# Designing a Minibinder for an Acp29AB-like Protein

The target was the accessory gland protein Acp29AB-like from the montium subgroup, or possibly one domain of it.

Target sequence: MLQRGLIFTIISCLLASGLAQENEASASLSSSPEHIKKQIPSSFEQIGSRFFYISRFARKNWFAAADTCRQIGGQLATIQSDEELAAISPHLKRESYWIDMNDLVANGKYVSWSTGKAATYFKWHPNQSEAKLNNEHCVDLFQAEMFYGSCFNKNLFICEAIEEN

Starting binder: MKKKTKEERKAMEKEFEREFERIRSQPPTEETKRKVEKLYQKYLAWELSSGGDDDDGDDEQRRRRRRR

Predicted complex (target, then binder):
């Protein structure tokens, strides 16, 4: 009978699923809080398809700006396209804003510090192709164009929310 | 809270730049990245200690704008 074999498999299943159930139930998800809703902090606003925090008052060097972005639940923003840049630009003053782009580790190789991934979108001001000073390793946005500058310059900054999933 | 002066800031930045250039003269490896991260964290800790962000001169921004 499957009933007698069922009892054996049920007992074995129950004992193993007692152990596996604690694993399986646990395995689901400590990820619940991080995955569900991600909780975009209220200081972030939707601009285009993503959420950004645009600092308005305190000027910080690049390192302090990156740390501030993390403290409020995001990271320095990576600008991903002309469309995104155009969506962000009306929200900016005529000032410099730090973004997540630097060549601190290898000259000319611009990366996101938060992810380590190579930058794929650039919008350099025309002057920036040749006149880089050797202490200029961080990138700021000014009037919809990118500039390298000393990471110690005190700028406003843009954070992005960390995306859900 | 005690503010950092402009002179103290410039001195720390110079020290950071010297240490940074020493590290960066090495091949760009994962070890080099970790050294740069440690140096950055050291500077950030100094910046965040008492009075870390008081200076709003924006003189560097004005000089850069002047170039444009």
């Amino acid at each position: 009978m499957l009933q007698r074999g069922l009892i054996f498999t049920i007992i074995s299943c129950l004992l193993a699923s007692g152990l596996a159930q604690e694993n399986e139930a646990s395995a689901s998800l400590s990820s619940s809080p991080e995955h569900i809703k991600k909780q975009i902090p209220s200081s972030f606003e939707q601009i285009g398809s993503r959420f950004f925090y645009i600092s308005r008052f305190a000027r910080k060097n690049w390192f302090a700006a990156a740390d501030t972005c993390r403290q409020i639940g995001g990271q320095l923003a990576t600008i991903q396209s002309d469309e995104e840049l155009a969506a962000i630009s009306p929200h900016l003053k005529r000032e410099s804003y730090w973004i997540d782009m630097n060549d601190l580790v290898a000259n000319g190789k611009y990366v996101s510090w938060s992810t380590g991934k190579a930058a794929t979108y650039f919008k350099w001001h025309p002057n920036q192709s040749e006149a880089k000073l050797n202490n200029e390793h961080c990138v700021d946005l000014f009037q919809a164009e990118m500039f390298y500058g000393s990471c110690f310059n005190k700028n406003l900054f843009i954070c992005e929310a960390i995306e859900e999933n | 809270m005690k503010k950092k002066t402009k002179e103290e800031r410039k001195a720390m930045e110079k020290e950071f730049e010297r240490e940074f250039e020493r590290i960066r003269s090495q091949p760009p490896t994962e070890e080099t990245k970790r050294k740069v991260e440690k140096l950055y964290q050291k500077y950030l800790a100094w910046e965040l200690s008492s009075g870390g962000d008081d200076d709003d001169g924006d003189d560097e921004q004005r000089r850069r704008r002047r170039r444009r």

All structures and changes in binding described here came from computation, not from experiment.

## The target's Asp103 loop and Asp67 helix

The first variant, R24Q in the binder's first helix, was expected to help binding. Arg24 had hydrogen-bonded to the backbone of the target's Asp103 and Leu104, and to Asn107 and His137. Gln24 kept the backbone bonds and rested against Asn107. It formed fewer bonds, so the gain may have come from fitting a shorter, neutral side chain against this loop. This variant became the parent sequence.

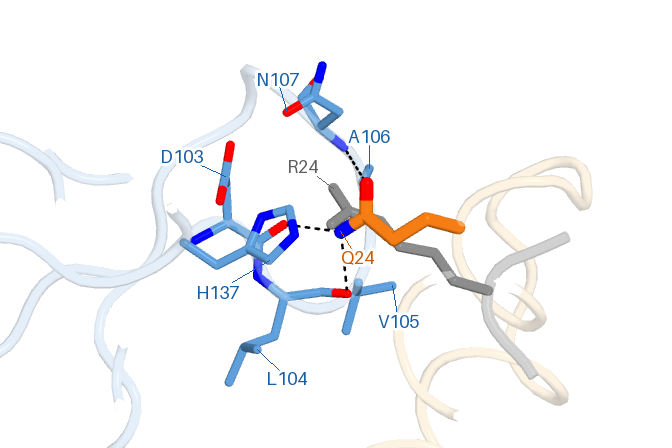
R24Q beside the target's Asp103, Leu104, Asn107 and His137, with the old side chain in gray, the new one in orange and target residues in blue. Each close-up shows one of several predicted models, with close polar atoms joined by dashes; only those that persist from model to model count as bonds in the text.

Q24K, at the same position, was expected to hurt. Glutamine's bonds to the target backbone gave way to a complex that could not be modelled reliably, leaving no new contacts to interpret. Gln24 stayed.

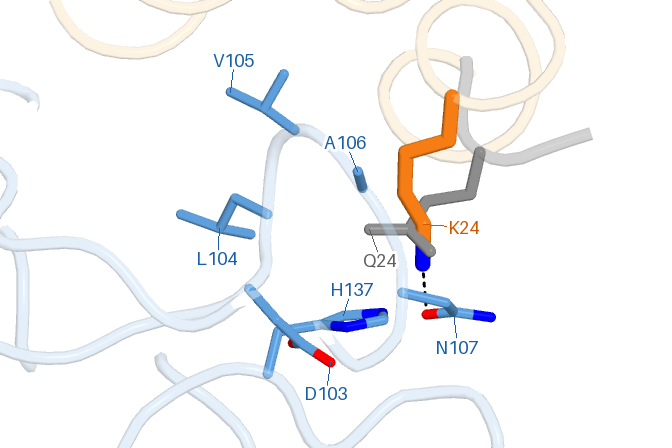
Q24K near the target's Asp103, Leu104, Asn107 and His137.

In the second helix, L48Y was expected to help. Leu48 had only grazed the target's Asp67, whereas Tyr48 hydrogen-bonded to both Asp67 and Gln71. Tyrosine's extra reach and hydroxyl group probably suited these polar neighbors. The binder's Gln24 also settled against the target's Leu104, and Tyr48 joined the parent sequence.

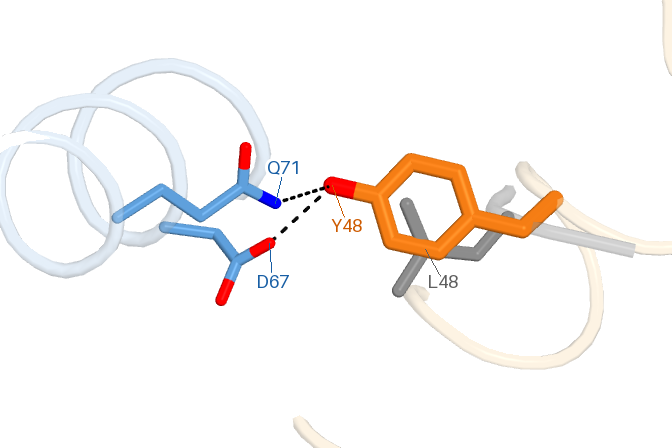
L48Y with the target's Asp67 and Gln71.

Repeated on this new parent sequence, Q24K was again expected to hurt. The binder shifted, and Lys24 formed a salt bridge with the target's Asp103. However, it lost glutamine's backbone bond to Leu104 and its packing on Leu104 and Val105, and it lay near the target's positively charged Lys132. Both arginine and lysine had fared worse than glutamine, suggesting that a long, positive side chain suited this site poorly. Glutamine was retained.

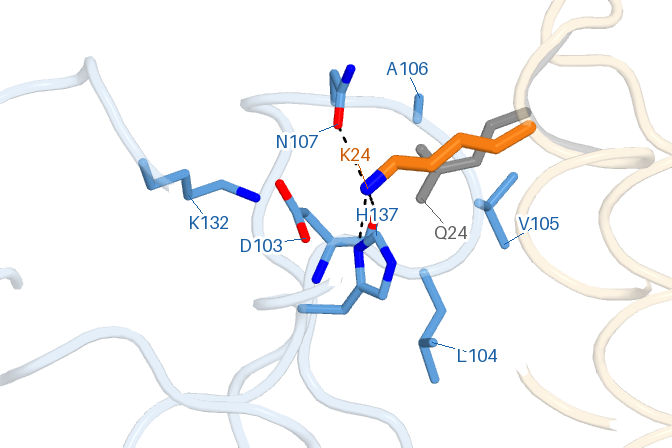
Q24K among the target's Asp103, Leu104, Asn107, Lys132 and His137.

## The binder's tail and the surface around the target's Trp113

R67L, near the binder's C-terminus, was expected to leave binding about the same. Neither arginine nor leucine made lasting contact with the target, which probably explained the indifference. The substitution was not kept.

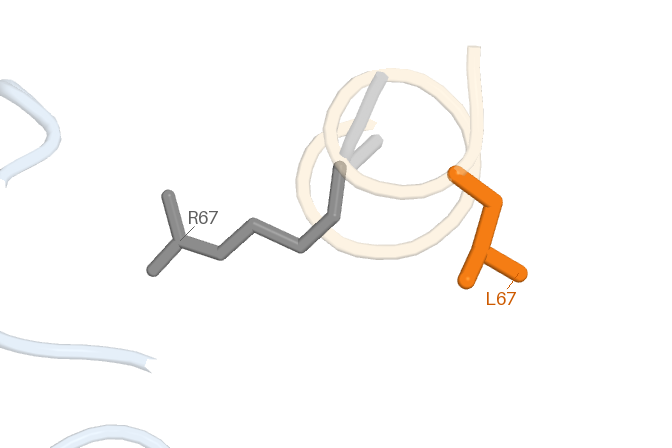
R67L, with the old binder overlaid on the new pose and no target residue near enough to draw.

V36W was expected to hurt badly. The binder's Val36 had nestled against the target's Leu104, Val105 and Trp113, but with tryptophan no dependable binding arrangement emerged. The large indole ring probably could not fit a space that valine already filled, and Val36 remained.

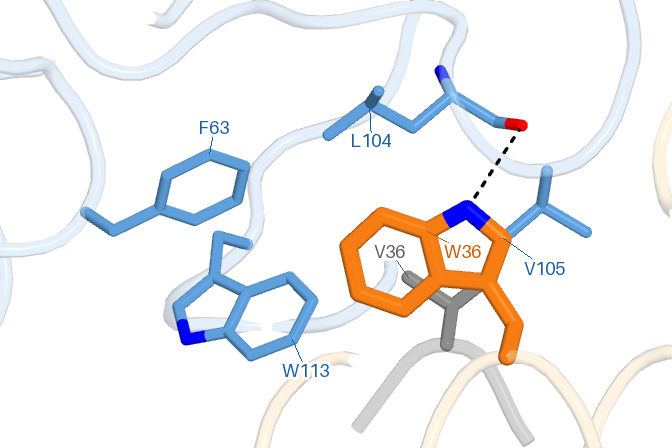
V36W with the target's Phe63, Leu104, Val105 and Trp113.

Little change was expected from R65H. The binder's Arg65 had no consistent partner, and histidine merely brushed the target's Ser96. So slight a touch seemed to add nothing, and the parent sequence stood.

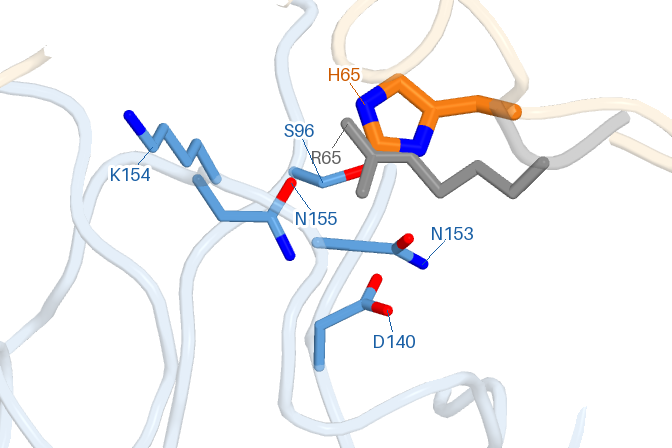
R65H near the target's Ser96, Asp140 and Lys154.

R67W was likewise expected to make little difference. Where arginine had made no stable contact, tryptophan skimmed the target's His125, Asn127, Gln128 and Phe147. A salt bridge also appeared between the binder's Asp55 and the target's Lys154. These additions brought no clear benefit, and the variant was set aside.

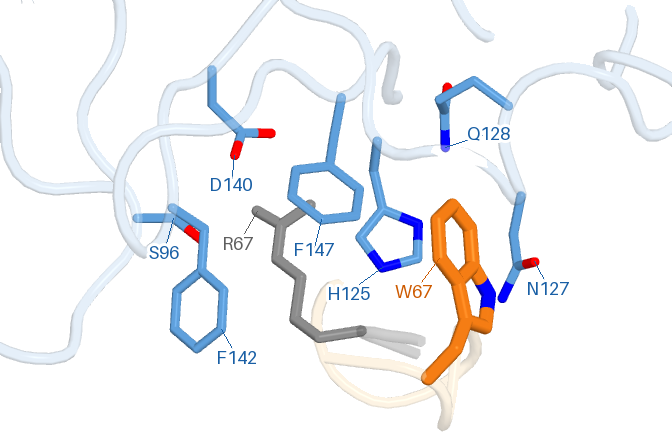
R67W near the target's His125, Asn127, Gln128 and Phe147.

Back in the second helix, K33M was expected to hurt. Both lysine and methionine lay against the target's Val105, although the binder moved when methionine was present. A more hydrophobic side chain might have seemed a natural partner for valine, and the contacts did not explain the loss. Lys33 was kept.

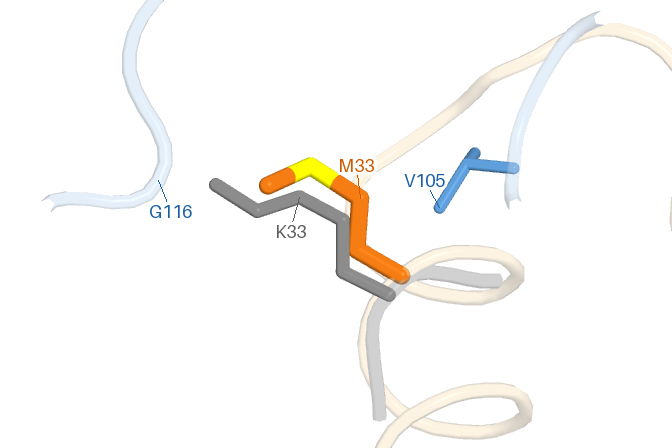
K33M beside the target's Val105 and Gly116.

## The region around the target's Phe63 and Phe152

The substitution Y40V was expected to help. The binder's Tyr40 had packed against the target's Phe63 and Trp113, and the much smaller valine reached both as well. With the partners unchanged, a plausible reading was that a compact side chain let the helix sit more comfortably against these rings. Val40 was carried forward.

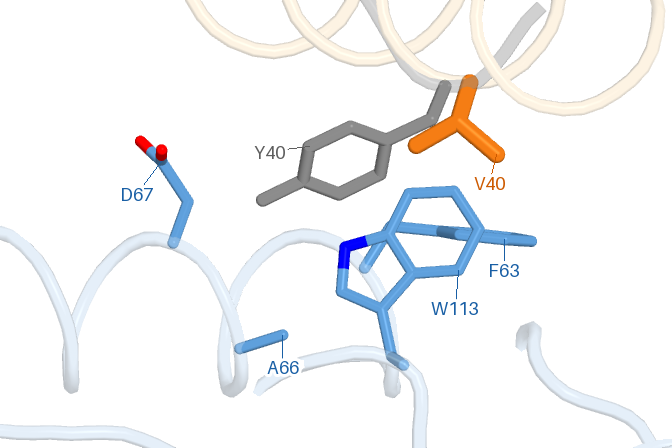
Y40V with the target's Phe63, Ala66, Asp67 and Trp113.

In the first helix, E17H was expected to hurt considerably. Histidine kept glutamate's packing on the target's Asn135 and Phe152 but lost the hydrogen bond to Asn135. The binder also moved: its Phe20 left the target's Phe63 for His137, its Phe16 reached Phe63, and its Gln24 lost packing on Leu104 and Val105. The cost may have come from this wider rearrangement around a rigid ring. Glu17 stayed.

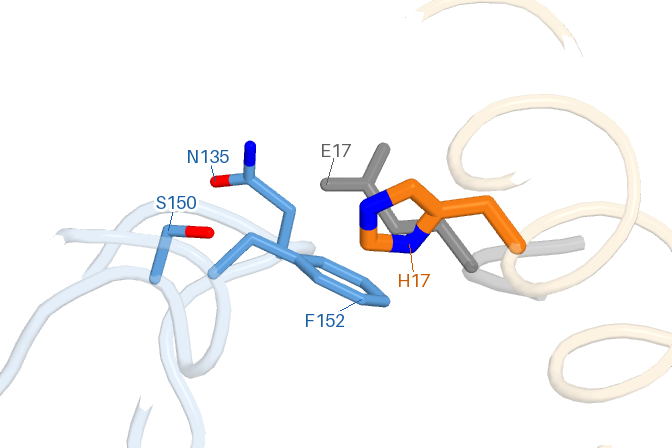
E17H with the target's Asn135, Ser150 and Phe152.

L44V, too, was expected to hurt substantially. The binder's Leu44 had spanned the target's Phe63 and Asp67, while the shorter valine reached only Phe63. The binder shifted, its Phe20 again left Phe63, and its Gln24 lost the backbone bond to the target's Asp103. New contacts, including a hydrogen bond from the binder's Glu47 to the target's Asn61, did not compensate. Leucine's length apparently helped seat the helix, and it was retained.

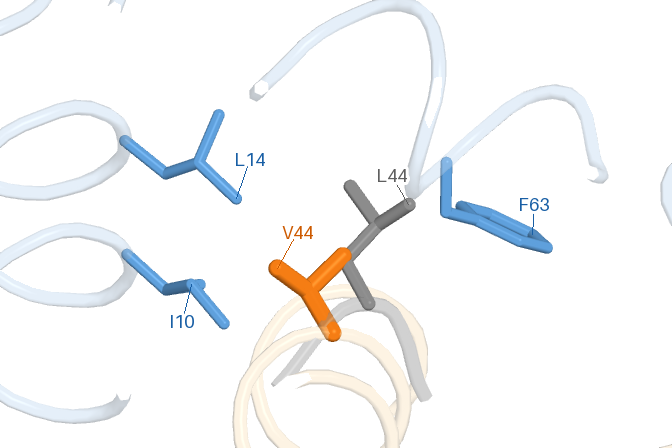
L44V with the target's Ile10, Leu14 and Phe63, the old binder overlaid on the new pose.

V40W was expected to hurt severely. Tryptophan kept valine's contacts with the target's Phe63 and Trp113 and added Trp62 and Ala66. Touching more residues evidently did not mean fitting better. Valine had now outperformed two large aromatic side chains, which pointed to limited room here, and it remained in the parent sequence.

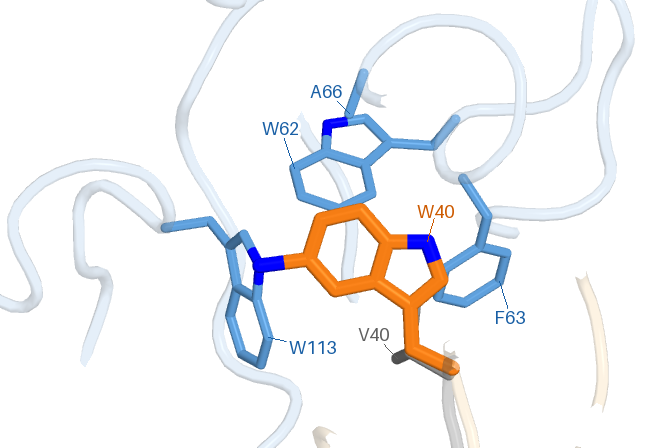
V40W among the target's Trp62, Phe63, Ala66 and Trp113.

F20L was expected to help. The binder's Phe20 had lain against the target's Phe63 and Leu104, while Leu20 lay against Leu104 and His137. The binder's Phe16 took up contact with Phe63, although its Glu17 lost the target's Phe152 and its Gln24 lost Val105. Similar exchanges had accompanied E17H, so they could not explain the gain alone. The smaller, more flexible leucine may simply have fitted better, and it entered the parent sequence.

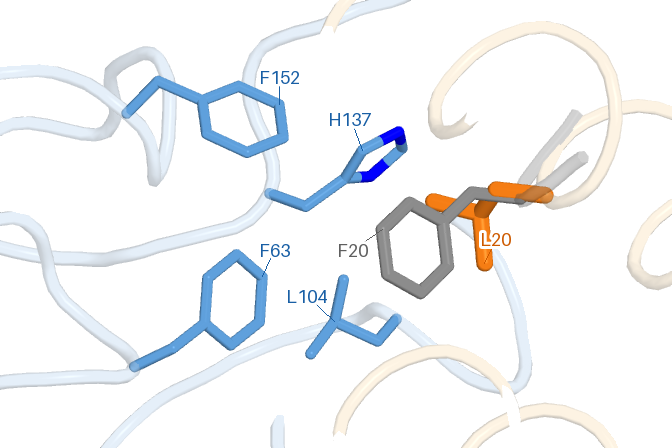
F20L with the target's Phe63, Leu104, His137 and Phe152.

## The margins of the interface

E37Q was expected to neither help nor hurt appreciably. Glutamate and glutamine both leaned on the target's Trp113, suggesting that their shared shape mattered more than charge. The binder kept Glu37.

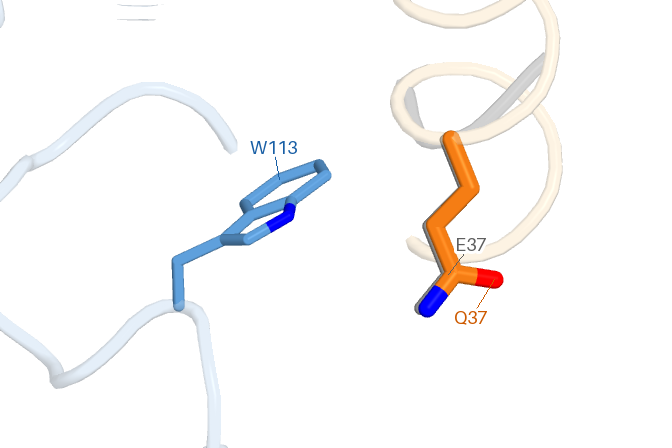
E37Q beside the target's Trp113.

For M12Q, the expected effect was also negligible. Neither side chain at this first-helix position engaged the target consistently, so the change in polarity had little to act on. Met12 stayed.

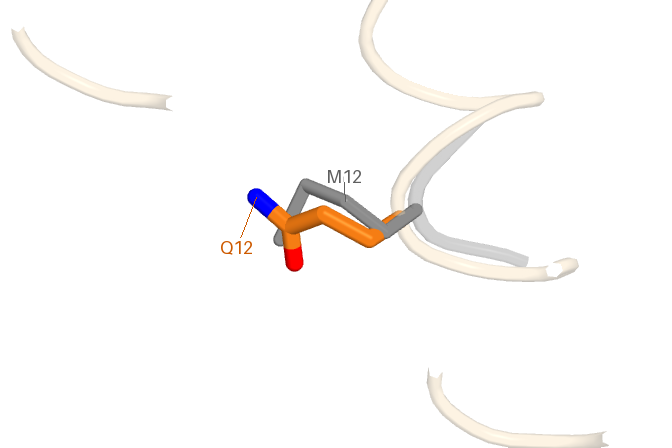
M12Q, with no target residue close enough to be shown.

Binding was expected to hold roughly steady with E47L. The binder's Glu47 had only just reached the target's Asn61, and leucine made similarly faint contact with Asn61 and Ala64. The position was probably too peripheral for a hydrophobic side chain to contribute, and the substitution was dropped.

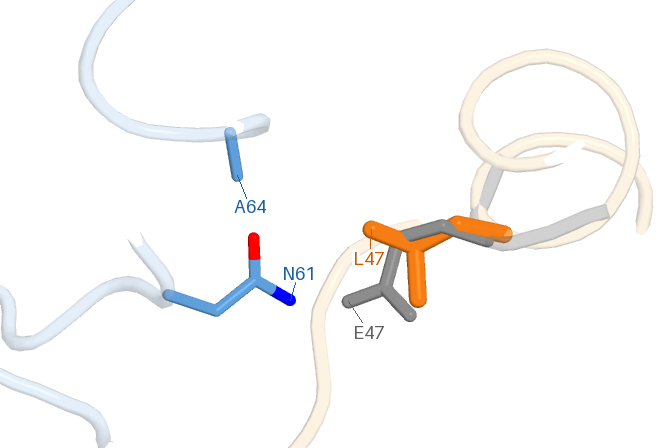
E47L near the target's Asn61 and Ala64.

E17L was expected to have little effect. In this parent sequence, Glu17 only packed against the target's Asn135. Leucine did the same and also reached Phe152, while the binder's Asp53 gained a salt bridge to the target's Lys154. Negative charge therefore seemed dispensable here. Histidine had touched the same residues in an earlier background, so those contacts did not explain its poor showing. Glu17 was left in place.

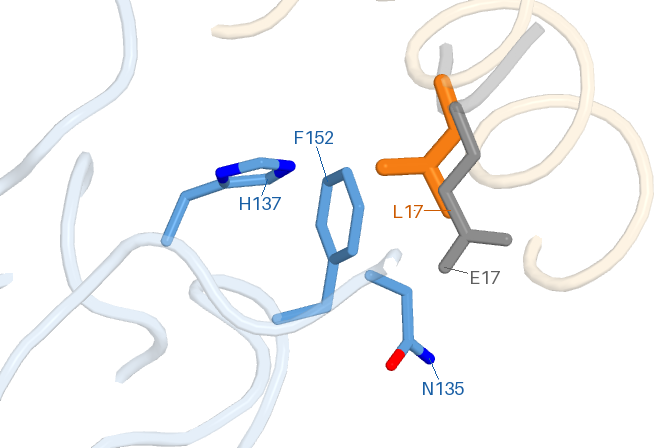
E17L with the target's Asn135, His137 and Phe152.

## The interface as a whole

The best design combined R24Q, L48Y, Y40V and F20L. It was predicted to bind far better than the starting design, and its interface was modelled with confidence.

Final binder: MKKKTKEERKAMEKEFERELERIQSQPPTEETKRKVEKLVQKYLAWEYSSGGDDDDGDDEQRRRRRRR

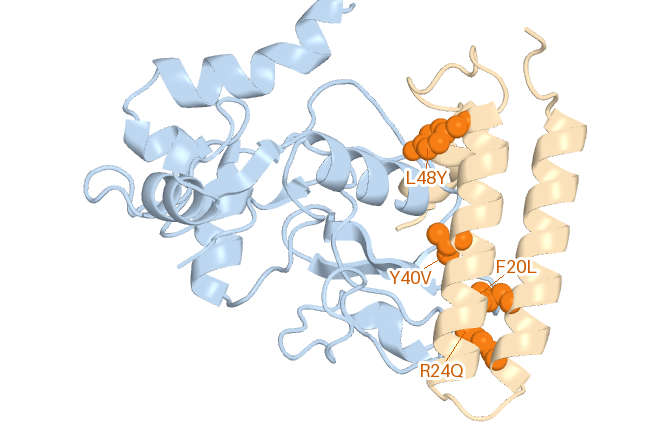
The whole final complex, with the target in pale blue, the binder in pale orange and the side chains that differ from the start as orange spheres.

The predictions favored a binder whose first two helices fitted closely over the target's Phe63, Leu104, Val105, Trp113 and Phe152. Modest aliphatic side chains suited this surface: valine at binder positions 36 and 40, and leucine at 20 and at 44, where valine appeared too short. The binder's Phe16 and Tyr43 also covered Phe63 and Phe152, although neither was varied.

At the polar sites, the predictions favored neutral hydrogen-bonding groups: Gln24 against the backbone of the target's Asp103 and Leu104, and Tyr48 against its Asp67. They also preferred lysine to methionine at binder position 33.

They argued most strongly against tryptophan at binder positions 36 and 40, valine at 44 and histidine at 17, and also against positive charge at 24. The substitutions tried at 12, 37, 47, 65 and 67 offered little, so the computed advantage lay in matching side-chain size and polarity within the main interface.